Side-chain substitutions in a minibinder against a Panonychus citri dUTPase

The target was the mitochondrial-like deoxyuridine 5'-triphosphate nucleotidohydrolase of Panonychus citri, possibly a single domain of it: MIKIKLLSDKAIIPRRDSLQDIGLILHAAKSCMIKPRDKVVVPTDLQIELPTGCYGRITQRPGLSYNRSIAVGTSIIDSDYRENVSVVIFNFSDDYYRINHGSRIAQLICEQIIIPESVIQLR

The starting design was a 76-residue minibinder: MEISIYLQEIEVEKPDGTVHDGYIVNAIETLDGEETEYAFVVLLDELADDGKLAAEGPDADKLSPETVAAVRRAVQ

Computed backbone of the complex, before any changes:
């Protein structure tokens, strides 16, 4: 079970836009502009607690159109991460790019992983 | 009309500190072989006896009455 804390009234609870989505859609908590050839850190105003044994991968959302000049920075969210989940977005174009509050900016994929407990020294 | 409902359990803490159990919902309406998919969030303590969904998301107001009833049954 995923536990979500809304840090402001601007936060939007993540959901799958389609059952075929492998991740939950993240939305911008505020409007901003990305200058040409620059980047921005867009807050979601969410804290997200992932299930034990999972980590979260923030990556480009499904259905992103053919604008290859906008890229989402891939991020890893550990299961104990409790900060405002934020998305780094790069603008590789020569134009300003607008992000509106509520815009779909990334997806969060919850992935199960095996973490070795310890290294046992053999003697 | 065929209705399929898919649920993912969530817990949501609002800024006022209140904690709400709920579901991420995907509802698929199939009519004459044509599918329409809706995505929204339902918090259980916001369901009222008025037969409506107190759902969050742009699709919540687009559901047929039949689908609203099916979602309410599925989350209980």
């Amino acid at each position: 079970m995923i536990k979500i804390k809304l840090l402001s009234d601007k936060a939007i609870i993540p959901r799958r836009d389609s059952l075929q989505d492998i991740g939950l859609i993240l939305h911008a908590a505020k409007s901003c502009m990305i200058k040409p050839r620059d980047k921005v850190v867009v807050p979601t105003d969410l804290q997200i607690e992932l299930p034990t044994g999972c980590y979260g991968r923030i990556t480009q959302r499904p259905g992103l159109s053919y604008n290859r000049s906008i890229a989402v920075g891939t991020s890893i969210i550990d299961s104990d991460y409790r900060e405002n989940v934020s998305v780094v977005i790069f603008n590789f174009s020569d134009d300003y790019y607008r992000i509106n509050h509520g815009s779909r900016i990334a997806q969060l994929i919850c992935e199960q992983i095996i973490i070795p407990e310890s290294v046992i020294q053999l003697r | 009309m065929e209705i399929s409902i898919y649920l993912q359990e969530i817990e949501v803490e609002k800024p006022d500190g209140t904690v709400h159990d709920g579901y991420i919902v995907n509802a698929i309406e199939t009519l004459d072989g044509e599918e329409t998919e809706y995505a929204f969030v339902v918090l259980l303590d916001e369901l009222a006896d008025d037969g409506k969904l107190a759902a969050e998301g742009p699709d919540a107001d687009k559901l047929s009455p039949e689908t609203v009833a099916a979602v309410r049954r599925a989350v209980q």

The site lay near the target's N-terminus. The binder's first strand paired through Glu11 and Glu13 with the backbone of target Ile2, Ile4 and Leu6, while its second and third strands met the target loop from Ile13 to Leu19. All structures and binding outcomes here came from computation, not experiment. Each step altered the template, the best design so far, and was compared with it.

The first step changed glutamine 8 to tryptophan, glutamate 9 to phenylalanine and asparagine 26 to glutamate, and computed binding fell sharply. No reliable complex emerged. Binder Gln8 had hydrogen-bonded to target Arg16, and binder Asn26 to its backbone, so disturbing both may have released that loop.

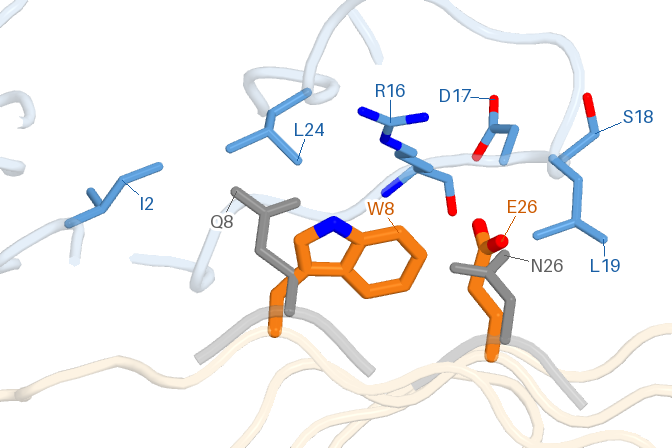
Asparagine 26 to glutamate and glutamine 8 to tryptophan near target Arg16 and Leu19, with old side chains gray, new ones orange and target residues blue. Each close-up shows one of several predicted models, with close polar atoms joined by dashes; the discussion ignores those that don't recur across predictions.

Changing glutamate 9 to glutamine, glutamate 11 to lysine and valine 12 to phenylalanine was predicted to weaken binding greatly, again leaving the pose uncertain. Binder Lys11 would have brought positive charge toward target Lys3, and a phenyl ring may have been too large where valine had fitted against target Leu6 and Ile13.

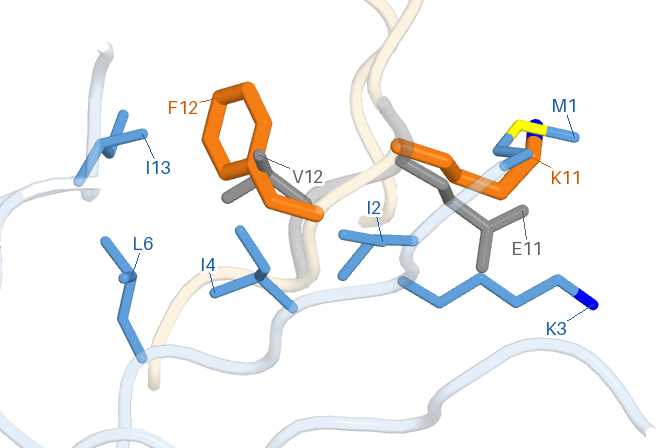
Glutamate 11 to lysine and valine 12 to phenylalanine, with target Lys3, Leu6 and Ile13.

With isoleucine 5 to valine and alanine 39 to proline, the modelled interaction grew stronger, and this design became the template. Binder residue 5 had no lasting target contact, Pro39 rested on target Asp17 as alanine had, and binder Ile28 left target Leu19. The contacts did not explain the gain, though proline may have stiffened the third strand.

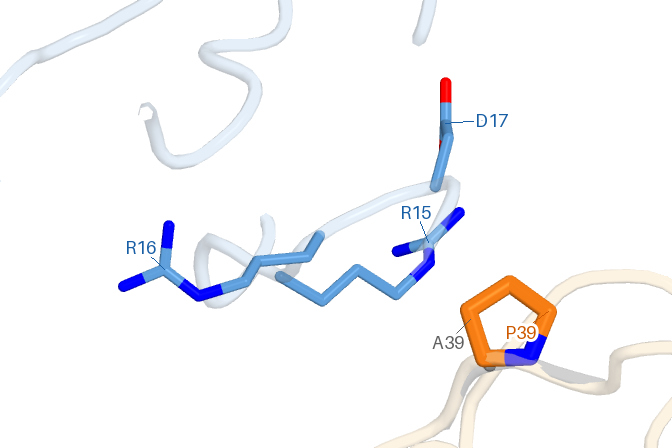
Alanine 39 to proline beside target Arg15, Arg16 and Asp17.

Glutamate 56 to glutamine, arginine 72 to lysine and arginine 73 to glutamate left computed binding essentially unchanged, and were not kept. Binder loop residue 56 only grazed target Ile13 in either form, and the other positions, in the second helix, made no steady contact.

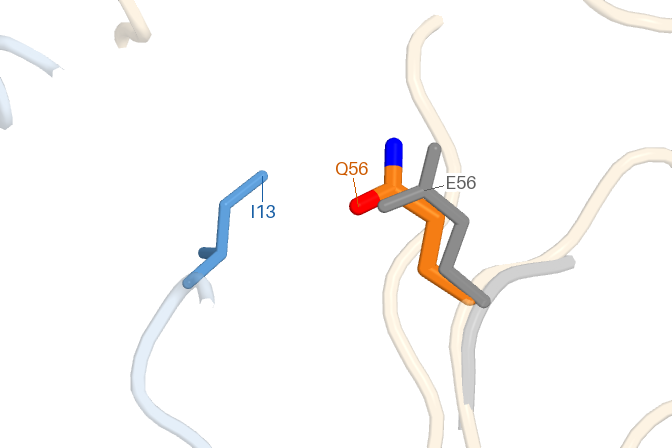
Glutamate 56 to glutamine near target Ile13.

Glutamate 9 to tryptophan, glutamate 13 to glutamine and isoleucine 24 to tyrosine were expected to hurt considerably. Binder Trp9 added a backbone bond to target Ile2, and Tyr24 reached the backbone of target Pro14. However, neutral Gln13 lost the salt bridge to target Lys5, and binder Asn26 released the backbone of target Arg16, losses that may have outweighed the additions.

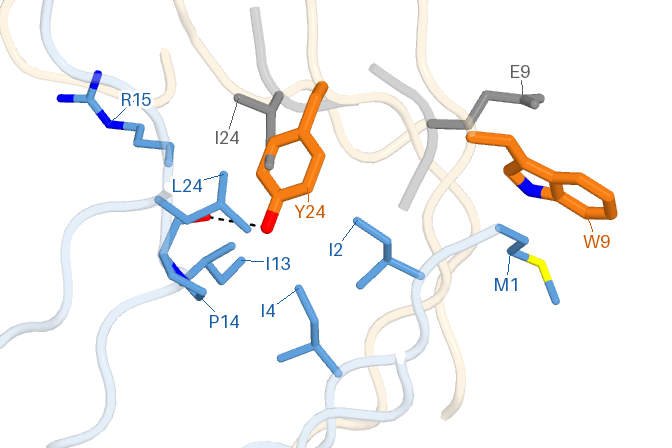
Isoleucine 24 to tyrosine and glutamate 9 to tryptophan, with target Met1, Ile2, Pro14, Arg15 and Leu24.

The modelled interaction became far weaker with glutamate 9 to glutamine, isoleucine 10 to methionine and proline 39 to glutamate. Binder Met10 settled against target Ile4 and Ile13, and Glu39 formed salt bridges with target Arg15 and Arg104. Its carboxylate also lay close to target Asp17, where repulsion may have been costly.

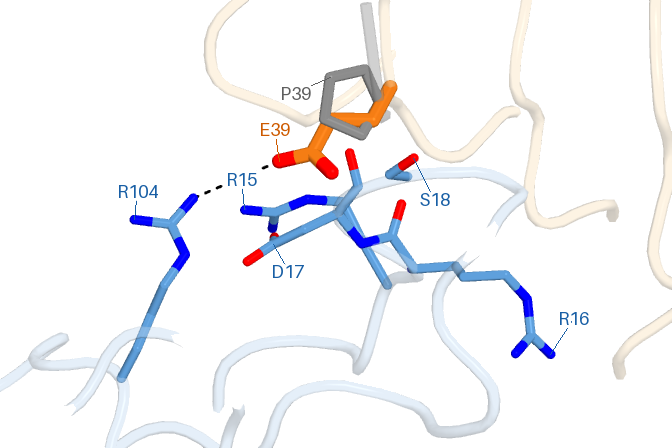
Proline 39 to glutamate among target Arg15, Asp17 and Arg104.

Returning proline 39 to alanine, alongside glutamate 46 to glutamine, lowered computed binding. Alanine still touched target Asp17, binder Ile28 regained target Leu19, and binder residue 46 remained off the interface. This second comparison also favored proline, although neither isolated it.

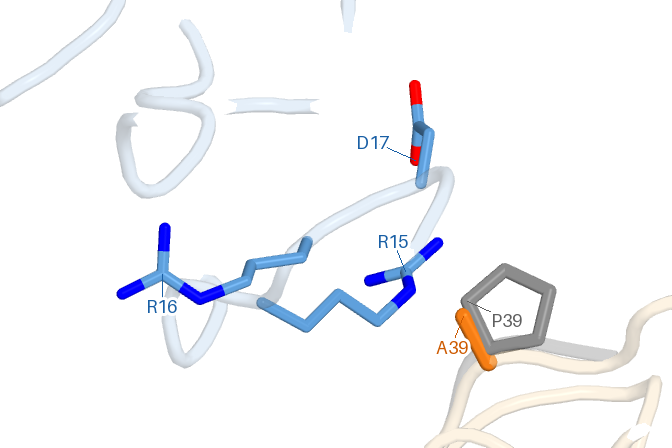
Proline 39 to alanine beside target Arg15, Arg16 and Asp17.

A design with histidine 20 to threonine, alanine 48 to arginine and aspartate 50 to threonine was predicted to bind more tightly, and became the template. None of these positions, in the second strand and first helix, steadily touched the target. Yet binder Ile10, Leu43 and Glu56 now lay against target Ile4, Ile13 and Ile12 respectively, suggesting an indirect improvement in fit.

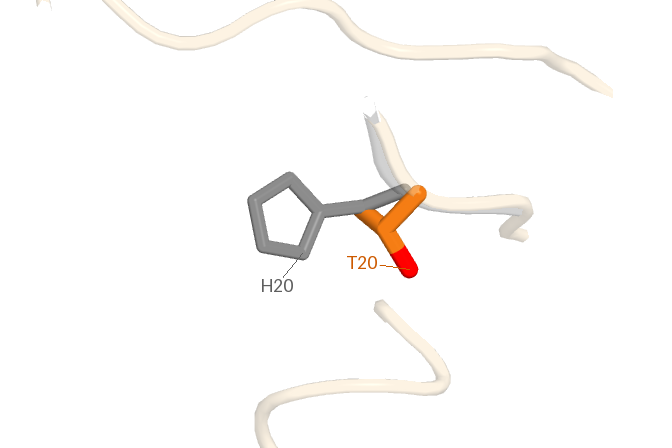
Histidine 20 to threonine, with no target residue near enough to draw.

Computed binding rose with glutamate 56 to glutamine, proline 58 to asparagine and arginine 73 to glutamate, and all were carried forward. Binder Gln56 kept glutamate's contacts with target Ile12 and Ile13, adding hydrogen bonds to target Arg15 and the backbone of target Ala11. An amide can donate as well as accept such bonds. Binder Asn58 made no lasting contact, but neighboring Asp59 gained a salt bridge to target Arg15. Since Gln56 and Glu73 had brought no gain earlier, the benefit may have depended on replacing Pro58 or on the newer template.

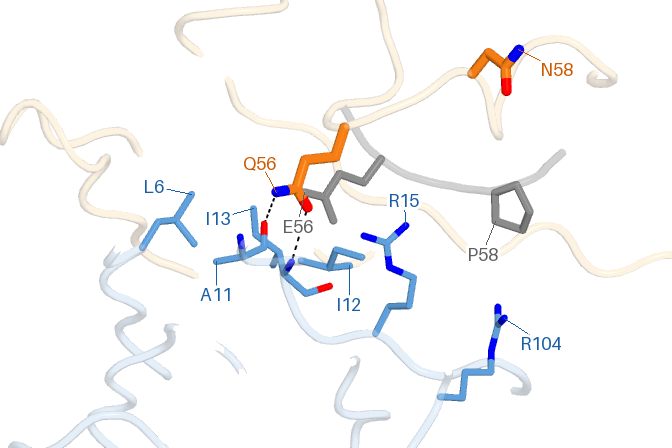
Glutamate 56 to glutamine and proline 58 to asparagine, with target Ala11, Ile12, Ile13 and Arg15.

Glutamate 13 to aspartate, lysine 14 to arginine and glutamine 56 to asparagine weakened the modelled interaction. Binder Asp13 preserved strand pairing but lost the salt bridge to target Lys5, while Asn56 lost its hold on the target loop. Both were probably too short. Binder Arg14, like lysine, only brushed target Leu6.

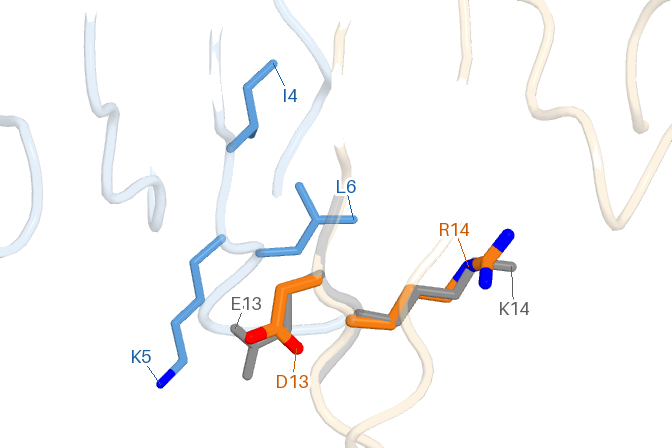
Glutamate 13 to aspartate and lysine 14 to arginine, with target Ile4, Lys5 and Leu6.

Lysine 14 to tyrosine, isoleucine 24 to valine and glutamate 37 to glutamine were expected to hurt. Binder Tyr14 remained peripheral, and Gln37 retained the hydrogen bonds to target Ser18 and the backbone of target Leu19. The smaller Val24 no longer reached target Leu24, and binder Val41 and Gln56 lost target Arg15, suggesting a looser fit.

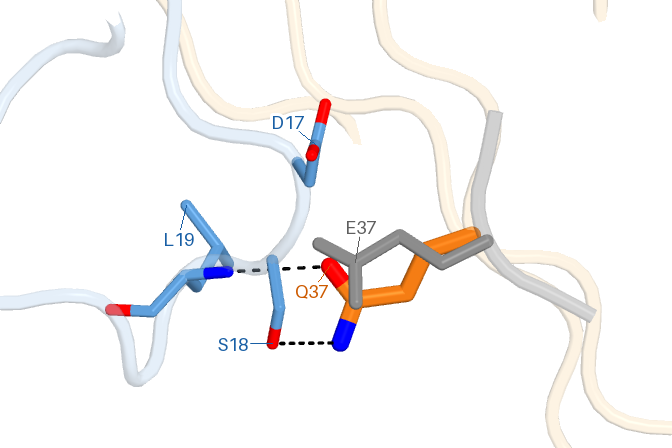
Glutamate 37 to glutamine beside target Asp17, Ser18 and Leu19.

Pairing isoleucine 24 to valine with glutamate 37 to tryptophan sent computed binding steeply down. Valine again fell short of target Leu24. Binder Trp37 leaned on target Ser18 and Leu19 but hydrogen-bonded to neither, which may explain why this loss exceeded the preceding one.

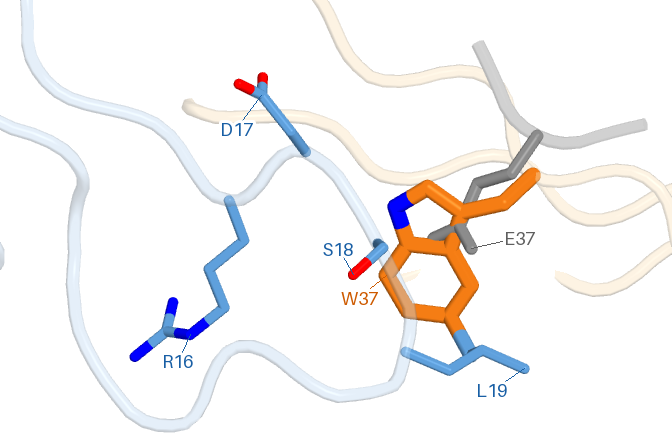
Glutamate 37 to tryptophan beside target Ser18 and Leu19.

With glutamate 9 to isoleucine, glutamate 37 to histidine and glutamine 56 to lysine, the design was predicted to bind more weakly. Binder Ile9 still touched target Met1, but His37 lost the hydrogen bonds to target Ser18 and Leu19. Binder Lys56 made no steady contact, perhaps repelled by target Arg15.

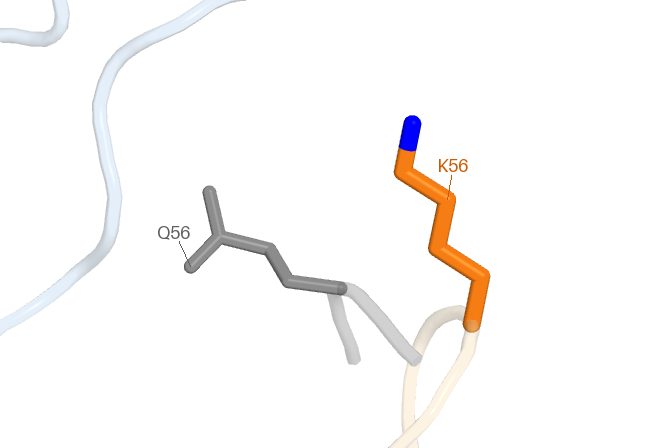
Glutamine 56 to lysine, with the old binder overlaid on the new pose and no target residue near enough to draw.

The modelled interaction weakened after glutamate 9 to aspartate, glutamate 13 to glutamine and proline 39 to histidine. Binder Asp9 gained a backbone bond to target Ile2, and His39 a hydrogen bond to target Arg15. These apparently failed to offset the lost salt bridges from binder residues 13 and 59 to target Lys5 and Arg15.

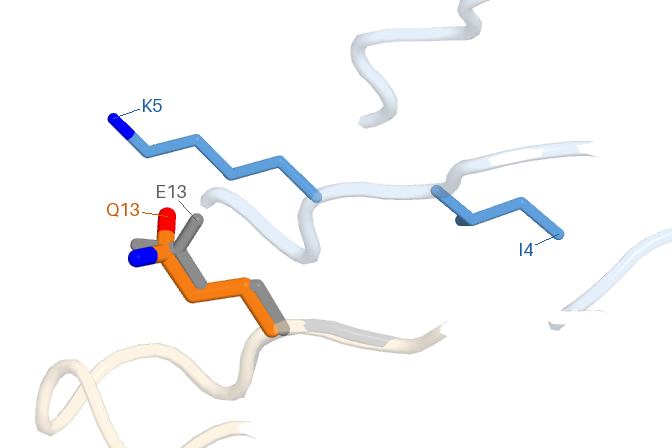
Glutamate 13 to glutamine beside target Ile4 and Lys5.

Valine 12 to phenylalanine, glutamate 13 to tryptophan and glutamate 37 to threonine reduced computed binding drastically. No dependable pose was obtained, as with the earlier Phe12 design. Adjacent aromatics may have obstructed strand pairing, although threonine might also have been too short to reach target Ser18.

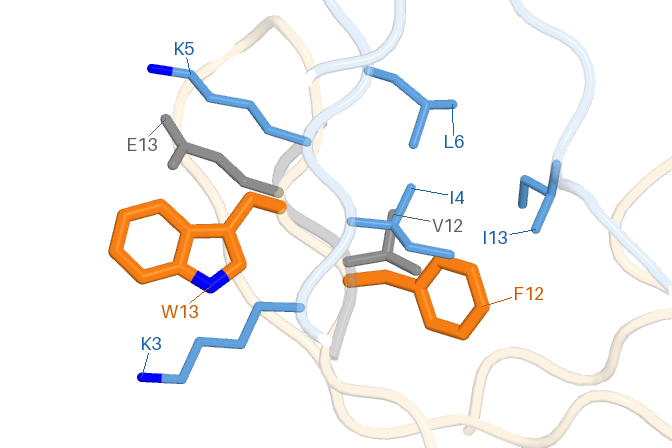
Glutamate 13 to tryptophan and valine 12 to phenylalanine, with target Lys5, Leu6 and Ile13.

Threonine 50 to aspartate, alanine 54 to serine and valine 68 to isoleucine were expected to hurt. None steadily contacted the target, yet binder Gln56 lost its bonds to target Ala11 and Arg15, and binder Asp59 its salt bridge. The binder loop therefore seemed sensitive to its supporting residues.

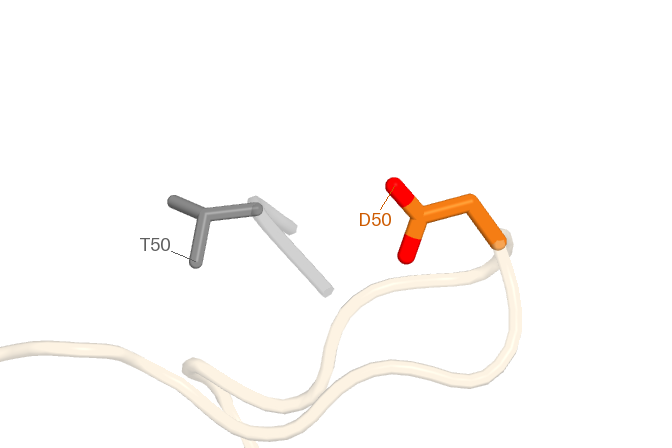
Threonine 50 to aspartate, with the old binder overlaid on the new pose and no target residue near enough to draw.

Computed binding went down with glutamate 13 to aspartate and glutamine 56 to alanine. Binder Asp13 again missed its salt bridge with target Lys5, and alanine, lacking both reach and an amide, left the target loop. As with Asn56, binder Val41 and Asp59 also lost target Arg15.

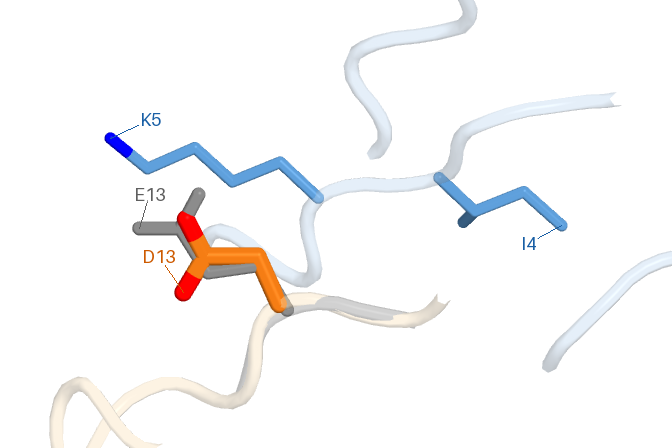
Glutamate 13 to aspartate beside target Ile4 and Lys5.

Lysine 14 to leucine, proline 15 to arginine and glutamine 56 to tryptophan made the modelled interaction much weaker. Binder Leu14 stayed marginal, while the new arginine bonded to the backbone of target Leu7 and paired with target Asp9. Binder Trp56 lay on target Leu6 and Ile13 without glutamine's hydrogen bonds, and binder Val41 and Asp59 lost target Arg15. The added contacts were apparently poor compensation.

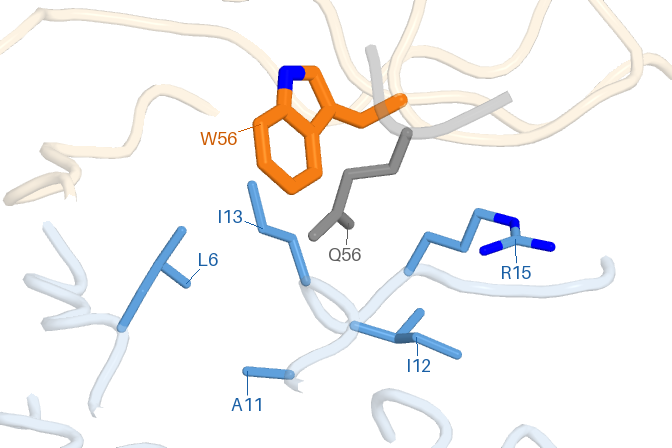
Glutamine 56 to tryptophan, with target Leu6, Ala11, Ile12, Ile13 and Arg15.

The best design was the template from the ninth step, predicted to bind far more tightly than the start through a confidently modelled interface: MEISVYLQEIEVEKPDGTVTDGYIVNAIETLDGEETEYPFVVLLDELRDTGKLAAQGNDADKLSPETVAAVREAVQ

It differed from the start at Val5, Thr20, Pro39, Arg48, Thr50, Gln56, Asn58 and Glu73.

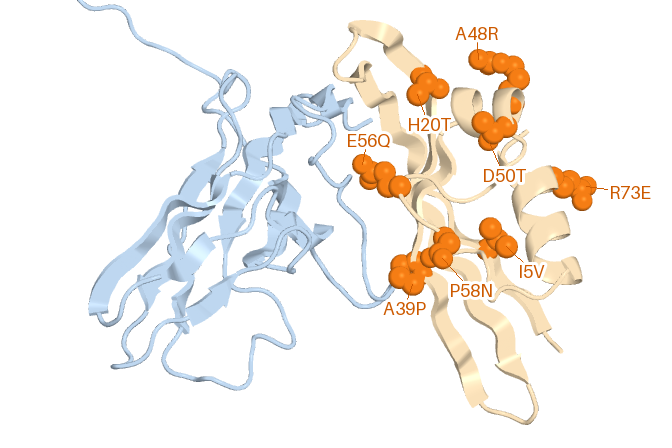
The final complex, with the target pale blue, the binder pale orange and substituted side chains as orange spheres.

Although no substitution was tested alone, the predictions favored a binder strand paired with target residues 2 to 6, carrying a compact hydrophobe at position 12 and a full-length glutamate at 13 for target Lys5. Along the target loop, they favored binder Gln8 and Asn26 at target Arg16, Ile24 reaching target Leu24, a hydrogen-bonding Glu37 at target Ser18 and Leu19, and Pro39 against target Asp17. A well-supported binder loop completed the site, with Gln56 bonding to the target backbone and Asp59 pairing with target Arg15. They disfavored designs with aromatics at these positions, shorter side chains at 13, 24 or 56, lysine at 11 or 56, or an acid facing target Asp17.